User: How can a nanobody grip a site made mostly of loops, where exposed backbone lies among small side chains and a few aromatic rings? The target is Myoneurin from Cacopsylla melanoneura, possibly just one domain of it.

Target sequence: MPPASPLMGNNIRGSSVQYTCVHCAAFSTPDIDAMVSHCKSCPYMPRPDAYRCKYVCNVCTYGAYKIAAIKAHIFSHTGEKPFKCDFCEYACANKCSLSMHVRINH

Starting nanobody: QVQLVESGGGLVQAGGSLRLSCVVSGSIFSTSTFGWYRQAPGKQRELVAAINYDGLTNYVDSVKGRFTISKDNAKKTVYLQMNSLKPEDTADYFCNLQSPTEPGLNVWGQGTQVTVSS

Co-folded model of the target and the binder:
């Protein structure tokens, strides 16, 4: 059976992650900060509580108030771990988790 | 397991029409967002039209007024009606599915070729 085309996308391609919005169906970007801005502004995202849902996840209905929280949540969907330990192979999706790891193990 | 099967591609003269179909297996259809994408040789894949889980539609400017995306929940099928076809519409067309109820789900069909001759 021939392999799927390398151009048949999912959310990770080549050297960059491609974030898409399931709510509006029209926004896509490889830039996490651009997607976070969209998570705040997309009119098609459900925001039942304006304060708790200041940002809504691009691929589910999770809402967050803080940028760090929505970023960590989006990274949990993609498997990205952008916070890397300088001393070992540890990596995580949250700056606070990296700080704790370094304090405890180094 | 969710699968998408596209059909309806073919050879058509400029000015003609085609209707693409994307049949979806599985129970997730009614809560899903669908997109039609296309890719011509040597070009990047681009979104053509999309319909979200609430029925909201979006189109790229180059097809607006000529193409219509729709869905039939009973048949679990998404359609792309393509009218006033131009040679620049020649591409492989792919159906895509995502759903907010299954985060991370991102399913593609195998594609169907559309060729528009002058």
């Amino acid at each position: 059976m021939p392999p799927a085309s390398p151009l048949m996308g999912n959310n990770i391609r080549g050297s960059s992650v491609q974030y898409t919005c399931v709510h509006c169906a029209a926004f896509s970007t490889p830039d996490i900060d651009a997607m976070v801005s969209h998570c705040k502004s997309c009119p098609y995202m459900p925001r039942p509580d304006a304060y708790r849902c200041k940002y809504v996840c691009n691929v589910c209905t999770y809402g967050a108030y803080k940028i760090a929280a929505i970023k960590a949540h989006i990274f949990s969907h993609t498997g990205e771990k952008p916070f890397k330990c300088d001393f070992c192979e540890y990596a995580c999706a949250n700056k606070c988790s990296l700080s704790m790891h370094v304090r405890i193990n180094h | 397991q969710v699968q998408l099967v596209e059909s309806g591609g073919g050879l058509v003269q400029a000015g003609g029409s085609l209707r693409l179909s994307c049949v979806v297996s599985g129970s997730i259809f009614s809560t899903s967002t669908f997109g039609w994408y296309r890719q011509a040789p040597g070009k990047q894949r681009e979104l053509v039209a999309a319909i979200n889980y609430d029925g909201l539609t979006n189109y790229v400017d180059s097809v607006k007024g000529r193409f219509t995306i729709s869905k039939d929940n009973a048949k679990k099928t998404v359609y792309l009606q393509m009218n006033s076809l131009k040679p620049e519409d020649t591409a492989d067309y792919f159906c895509n599915l995502q759903s907010p109820t299954e985060p991370g789900l991102n399913v593609w069909g195998q594609g169907t070729q559309v060729t528009v001759s002058s």

Model: Exposed backbone needs well-placed hydrogen-bond partners to replace water, while small nonpolar side chains need a close fit. Here the target's loop from Thr20 to Ala26 forms the center, with Tyr44, Val59, Cys60 and the helical His77 around it. Numbering is sequential along each chain, not by an antibody scheme. All structures and binding outcomes here are computational estimates, and none has been measured.

Each variant is compared with the template, the best design up to that point. Substitutions are always in the nanobody.

User: What happens with alanine in place of Asn106, in CDR3?

Model: Predicted affinity is far lower, and no reliable binding pose emerges. Asn106 only grazes the target's Gly9 and Asn10, so its contacts do not explain a loss this large. The starting design remains the template.

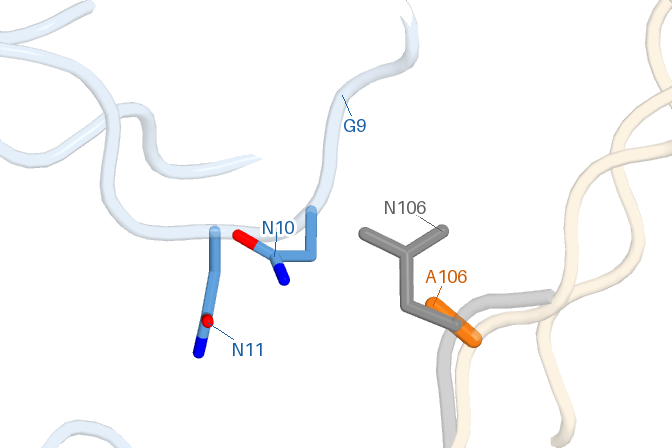
Alanine in place of Asn106, overlaid on the earlier pose near target Gly9, Asn10 and Asn11, with the old side chain gray, the new one orange and the target blue. Here and below, any dashes link polar atoms that lie close in one sampled model; the description keeps to bonds found in a majority of the models.

User: And alanine in place of Pro100 with serine in place of Asn106, both in CDR3?

Model: The pair is predicted to impair binding severely. Pro100 rests against the target's Val22, and the variant has no dependable pose. Losing the proline ring could loosen CDR3, but Asn106 changes too, so neither substitution can be singled out.

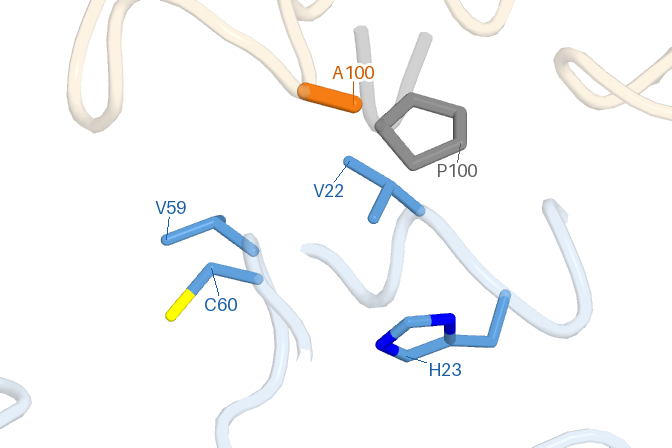
Alanine in place of Pro100, with target Val22, His23, Val59 and Cys60.

User: What about asparagine in place of Thr33, in CDR1?

Model: This is predicted to be strongly deleterious, leaving the complex poorly defined. Thr33 hydrogen-bonds to the backbone of the target's Val22 and packs against Val22 and Ala25. Asparagine can also form hydrogen bonds, but it probably cannot reproduce the compact pairing of a hydroxyl with a methyl group.

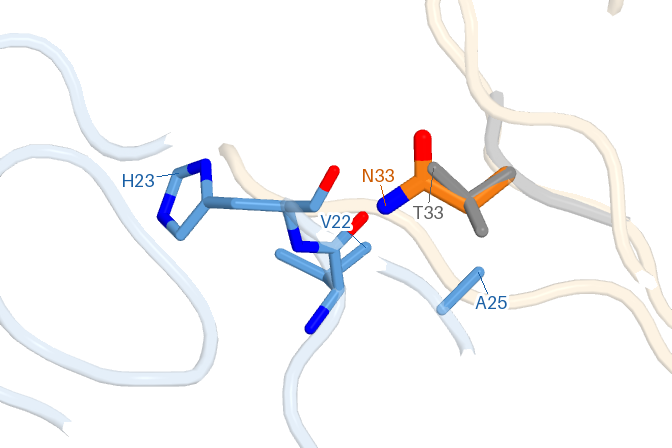
Asparagine in place of Thr33, overlaid on the earlier pose near target Val22, His23 and Ala25.

User: In CDR2, how does aspartate in place of Asn52 fare with leucine in place of Asn58?

Model: Predicted affinity falls sharply, with no credible pose. Asn52 hydrogen-bonds to the backbone of the target's His23, while Asn58 bonds to that of Cys24 and touches Ala26. Neither new side chain can donate a hydrogen bond, which may matter, though their effects are not separated here.

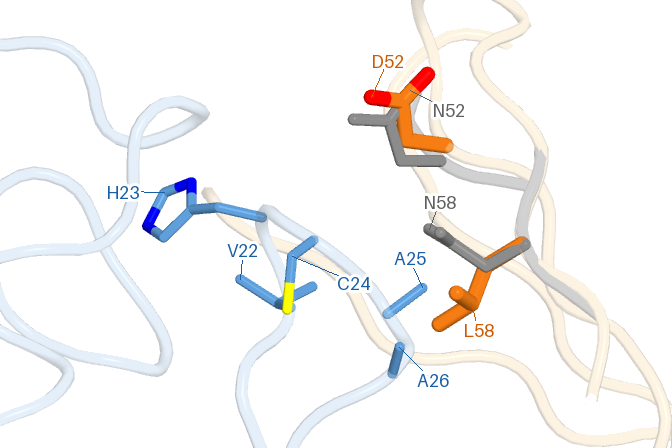
Aspartate in place of Asn52 and leucine in place of Asn58, overlaid on the earlier pose beside target Val22 through Ala26.

User: What comes of methionine in place of Gln98 and arginine in place of Glu102, in CDR3?

Model: Together they are predicted to improve binding, and this variant becomes the template. Gln98 hydrogen-bonds to the target's Thr20, whereas Met98 packs against Val22, a natural partner for a flexible nonpolar chain. Position 102 makes no lasting target contact with either charge. The pose shifts, and the nanobody's Thr33 loses touch with Ala25. The new packing may help, but the gain belongs to the pair.

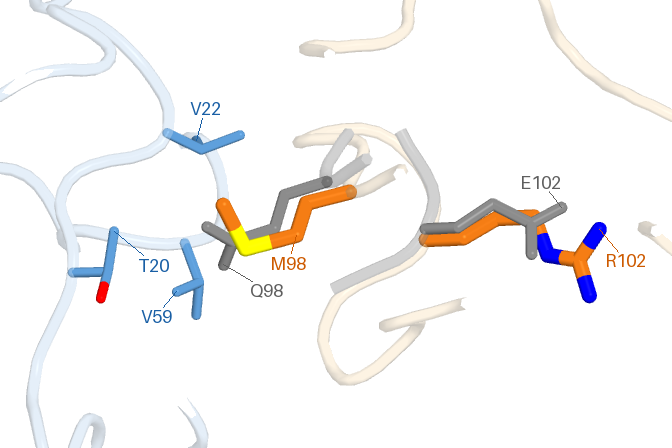
Methionine in place of Gln98 and arginine in place of Glu102, with target Thr20, Val22 and Val59.

User: How about isoleucine in place of Ala50 and serine in place of Asn58, in CDR2?

Model: A large drop in affinity is predicted, and the pose becomes uncertain. Ala50 sits at the edge of contact with the target's Ala25, where isoleucine might be too bulky. Serine might be too short to make Asn58's bond to the Cys24 backbone. Either or both could be responsible.

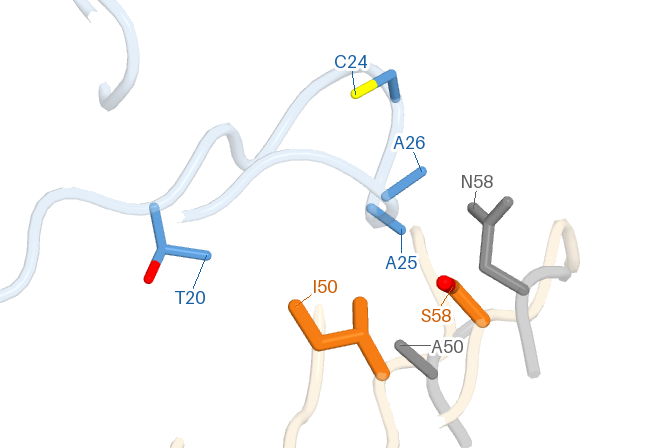
Isoleucine in place of Ala50 and serine in place of Asn58, with target Thr20, Cys24, Ala25 and Ala26.

User: And aspartate in place of Asn58, on its own?

Model: It is predicted to be highly deleterious, with no trustworthy pose. Aspartate has nearly the shape of asparagine, but it carries a negative charge and lacks the amide's donor group. That suggests the bond to the target's Cys24 backbone needs a neutral amide of this length, which leucine and serine also lack.

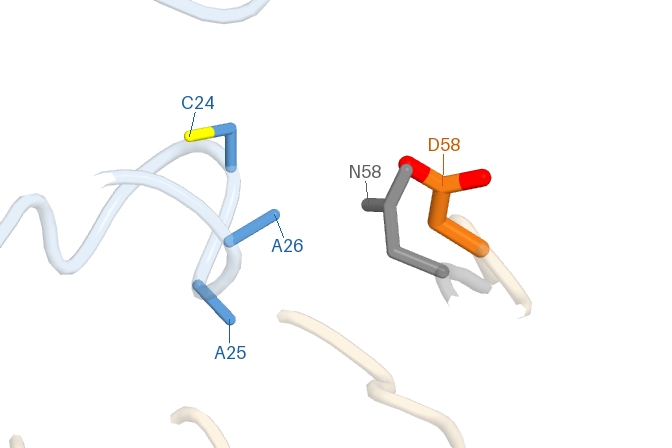
Aspartate in place of Asn58, with target Cys24, Ala25 and Ala26.

User: What does alanine in place of Asp54, also in CDR2, do?

Model: Predicted affinity is higher, so Ala54 joins Met98 and Arg102 in the template. Neither aspartate nor alanine makes steady contact with the target, so direct contacts offer no explanation. Removing the charge could affect the conformation or electrostatics of CDR2, but that is conjecture.

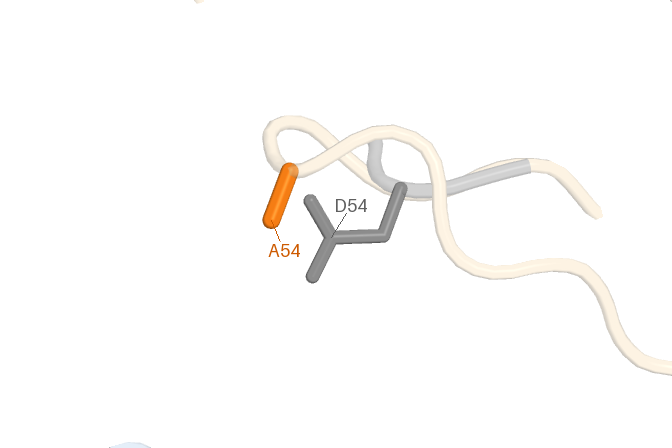
Alanine in place of Asp54, with no target residue near enough to draw.

User: What about serine in place of Asn52?

Model: Serine is predicted to impair binding, and the template stays as it is. The hydrogen bond to the target's His23 backbone disappears, and Ser52 only brushes Val22, His23 and Ala25, presumably because it is too short.

The pose also shifts. In the current template, the nanobody's Tyr37 bonds to the backbone of target Ala25, its Thr57 backbone bonds to target Tyr44, and its Asn58 packs against that tyrosine. All of these are lost. The nanobody's Ala50, Asn58 and Pro100 gain packing against target Ala25, Ala26 and Cys60 respectively, which apparently does not compensate.

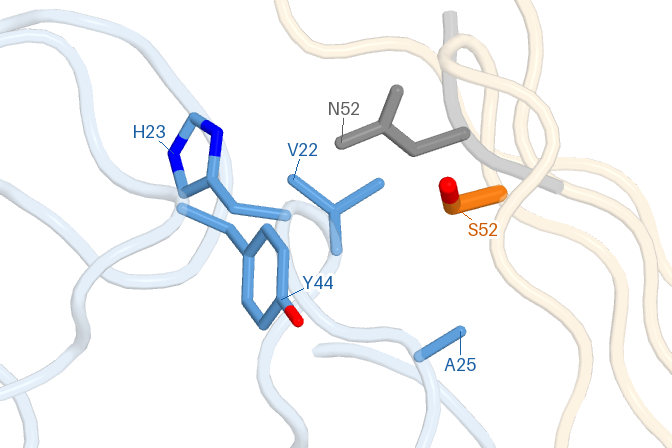
Serine in place of Asn52, with target Val22, His23, Ala25 and Tyr44.

User: Suppose there is phenylalanine in place of both Asn52 and Asn58?

Model: Predicted affinity is much lower, and no convincing complex forms. The rings cannot make the asparagines' hydrogen bonds to the target's His23 and Cys24 backbone, and they may crowd that loop. Any stacking that Phe58 could offer the target's Tyr44 does not rescue the pair.

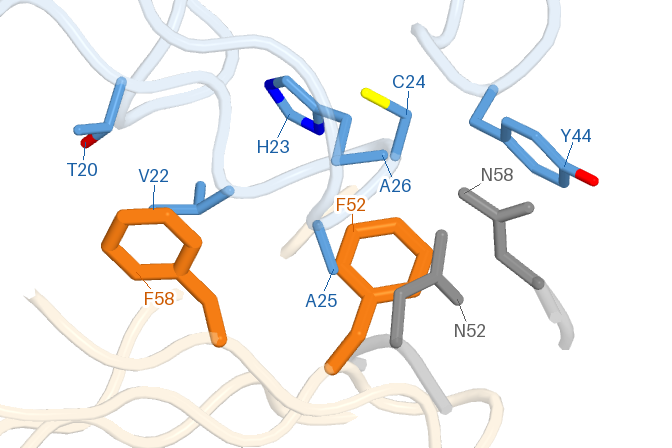
Phenylalanine in place of Asn52 and Asn58, with target Thr20, Val22 through Ala26, and Tyr44.

User: And leucine in place of Thr57, in CDR2?

Model: This substitution is predicted to be beneficial and is carried into the template. Position 57 bonds to the target's Tyr44 through its backbone, so leucine keeps that interaction. The pose shifts, bringing the nanobody's Leu47 against target Ala25 and its Tyr53 against Val22. The benefit seems indirect, since the added packing comes from other residues.

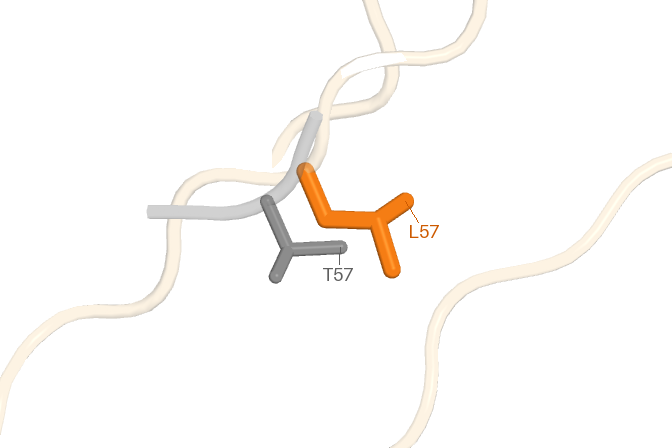
Leucine in place of Thr57, with no target residue close enough to be shown.

User: How does leucine in place of Pro103, in CDR3, compare?

Model: Predicted affinity is lower, so proline stays. Both residues pack against the target's Val59 and His77, although the pose moves with leucine. The unchanged partners leave the loss unexplained, but proline's rigidity may help hold CDR3 in shape.

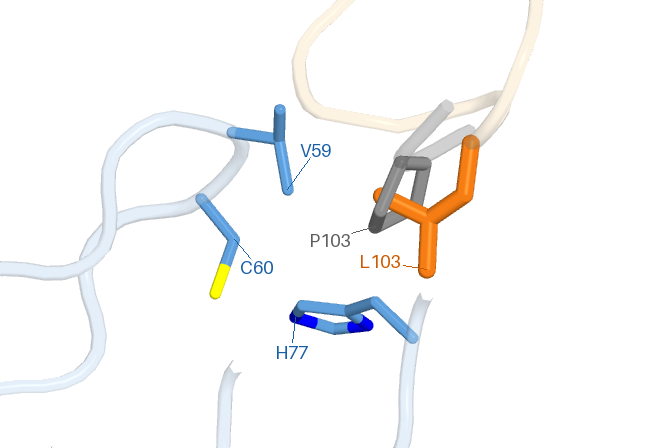
Leucine in place of Pro103, with target Val59, Cys60 and His77.

User: What about aspartate in place of Asn52, this time alone?

Model: It is predicted to impair binding greatly, and no well-defined pose results. Asn52 probably donates its hydrogen bond to the target's His23 backbone, and a carboxylate would instead bury a charge there. Taken with serine and phenylalanine, this points to a need for both the reach and the donor group of asparagine.

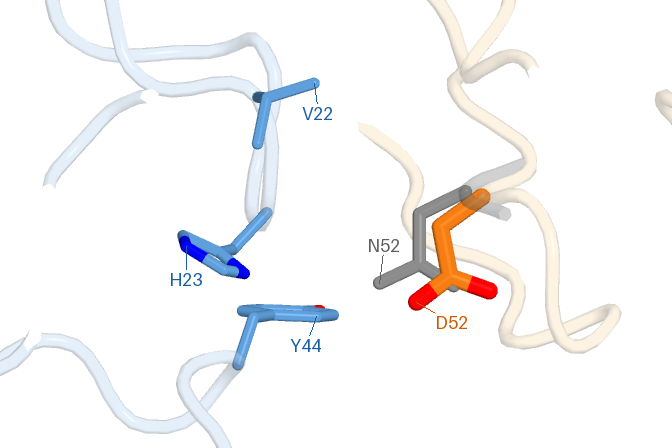
Aspartate in place of Asn52, overlaid on the earlier pose near target Val22, His23 and Tyr44.

User: In CDR3, what follows from tyrosine in place of Met98 and serine in place of Gly104?

Model: The combination is predicted to be very deleterious, with no reliable pose. Met98 now lies against the target's Val22 and Ala25, where a rigid ring may fit poorly. Gly104 just skims the target's Val59, and serine could restrict the turn of the loop. Their separate effects are unknown.

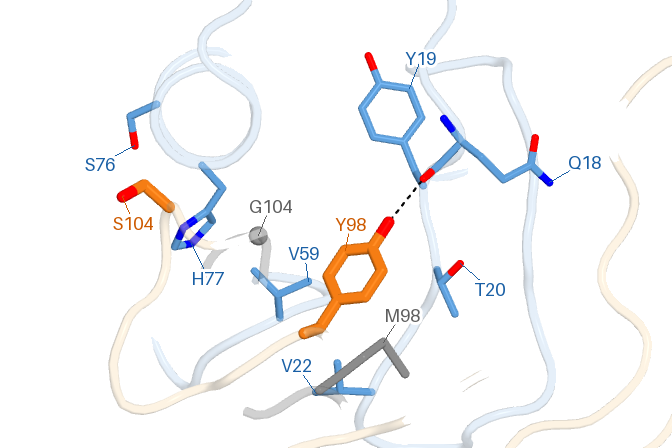
Tyrosine in place of Met98 and serine in place of Gly104, with target residues including Thr20, Val22, Val59 and His77.

User: And isoleucine in place of Thr33?

Model: Predicted affinity drops steeply, and the pose is no longer dependable. Isoleucine keeps threonine's branched shape but is larger and has no hydroxyl for the target's Val22 backbone. With the asparagine result, this suggests that neither nonpolar packing nor polarity is enough by itself here.

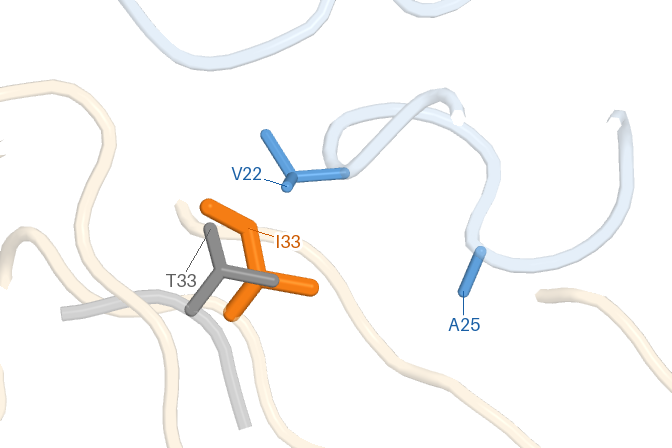
Isoleucine in place of Thr33, with target Val22 and Ala25.

User: What about methionine in place of Thr33 with arginine in place of Ser99, in CDR3?

Model: These are predicted to impair binding heavily, leaving no credible pose. Methionine gives up the hydroxyl that bonds to the target's Val22 backbone. Ser99 has only marginal contact with target Val22 and Val59, and arginine brings bulk and charge toward those nonpolar residues. The result fits the other Thr33 variants, though arginine may contribute.

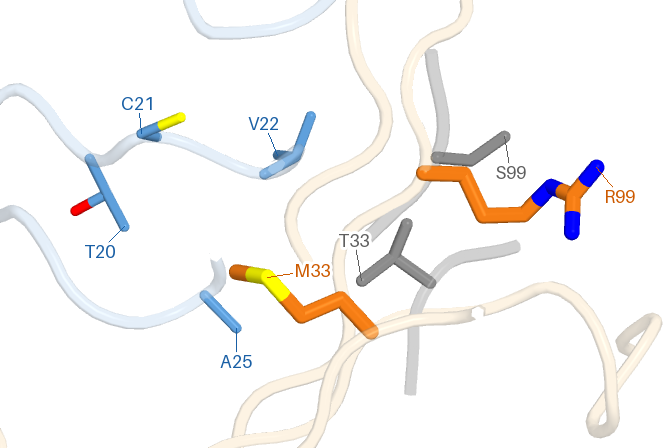
Methionine in place of Thr33 and arginine in place of Ser99, with target Thr20, Cys21, Val22 and Ala25.

User: Which design comes out best overall?

Model: It is the template with alanine in place of Asp54, leucine in place of Thr57, methionine in place of Gln98 and arginine in place of Glu102. Its predicted affinity is far higher than that of the start, though the modelled interface is only moderately confident.

Final nanobody: QVQLVESGGGLVQAGGSLRLSCVVSGSIFSTSTFGWYRQAPGKQRELVAAINYAGLLNYVDSVKGRFTISKDNAKKTVYLQMNSLKPEDTADYFCNLMSPTRPGLNVWGQGTQVTVSS

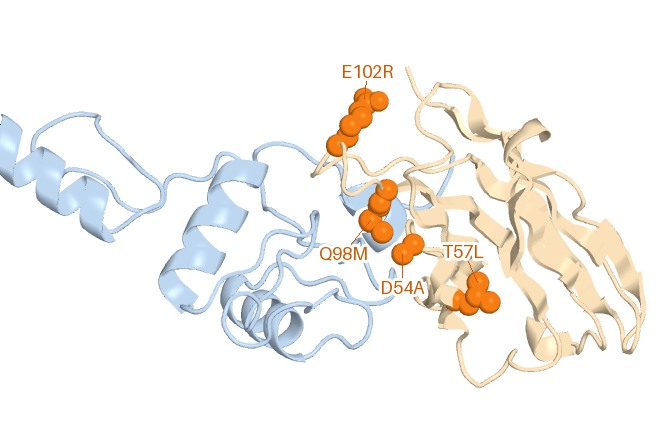
The final complex, with the target pale blue, the nanobody pale orange and the side chains that differ from the start as orange spheres.

User: So what does this target want from a binder?

Model: The predictions favor compact, neutral hydrogen-bonding side chains along the target's exposed backbone. The nanobody's Thr33 meets Val22, Asn52 meets His23 and Asn58 meets Cys24, and every variant that alters one of them has lower predicted affinity. Its framework Tyr37 extends the series to Ala25.

Around those bonds, the predictions favor nonpolar packing. The nanobody's Met98, Pro100 and Tyr53 cover the target's Val22, with Tyr53 also bonding to His23. Its Leu47 lies against target Ala25 and Ala26, and its Pro103 against Val59 and His77. The target's Tyr44 is held by Leu56, Asn58 and the backbone of Leu57. Alanine at nanobody position 54 and leucine at 57 are favored too, apparently for indirect reasons.

The predictions argue against negative charge at nanobody positions 52 and 58, against shortening Asn52, and against trading Thr33 for a larger residue. They also favor keeping Pro103 and Asn106, whose value is not evident from their contacts alone.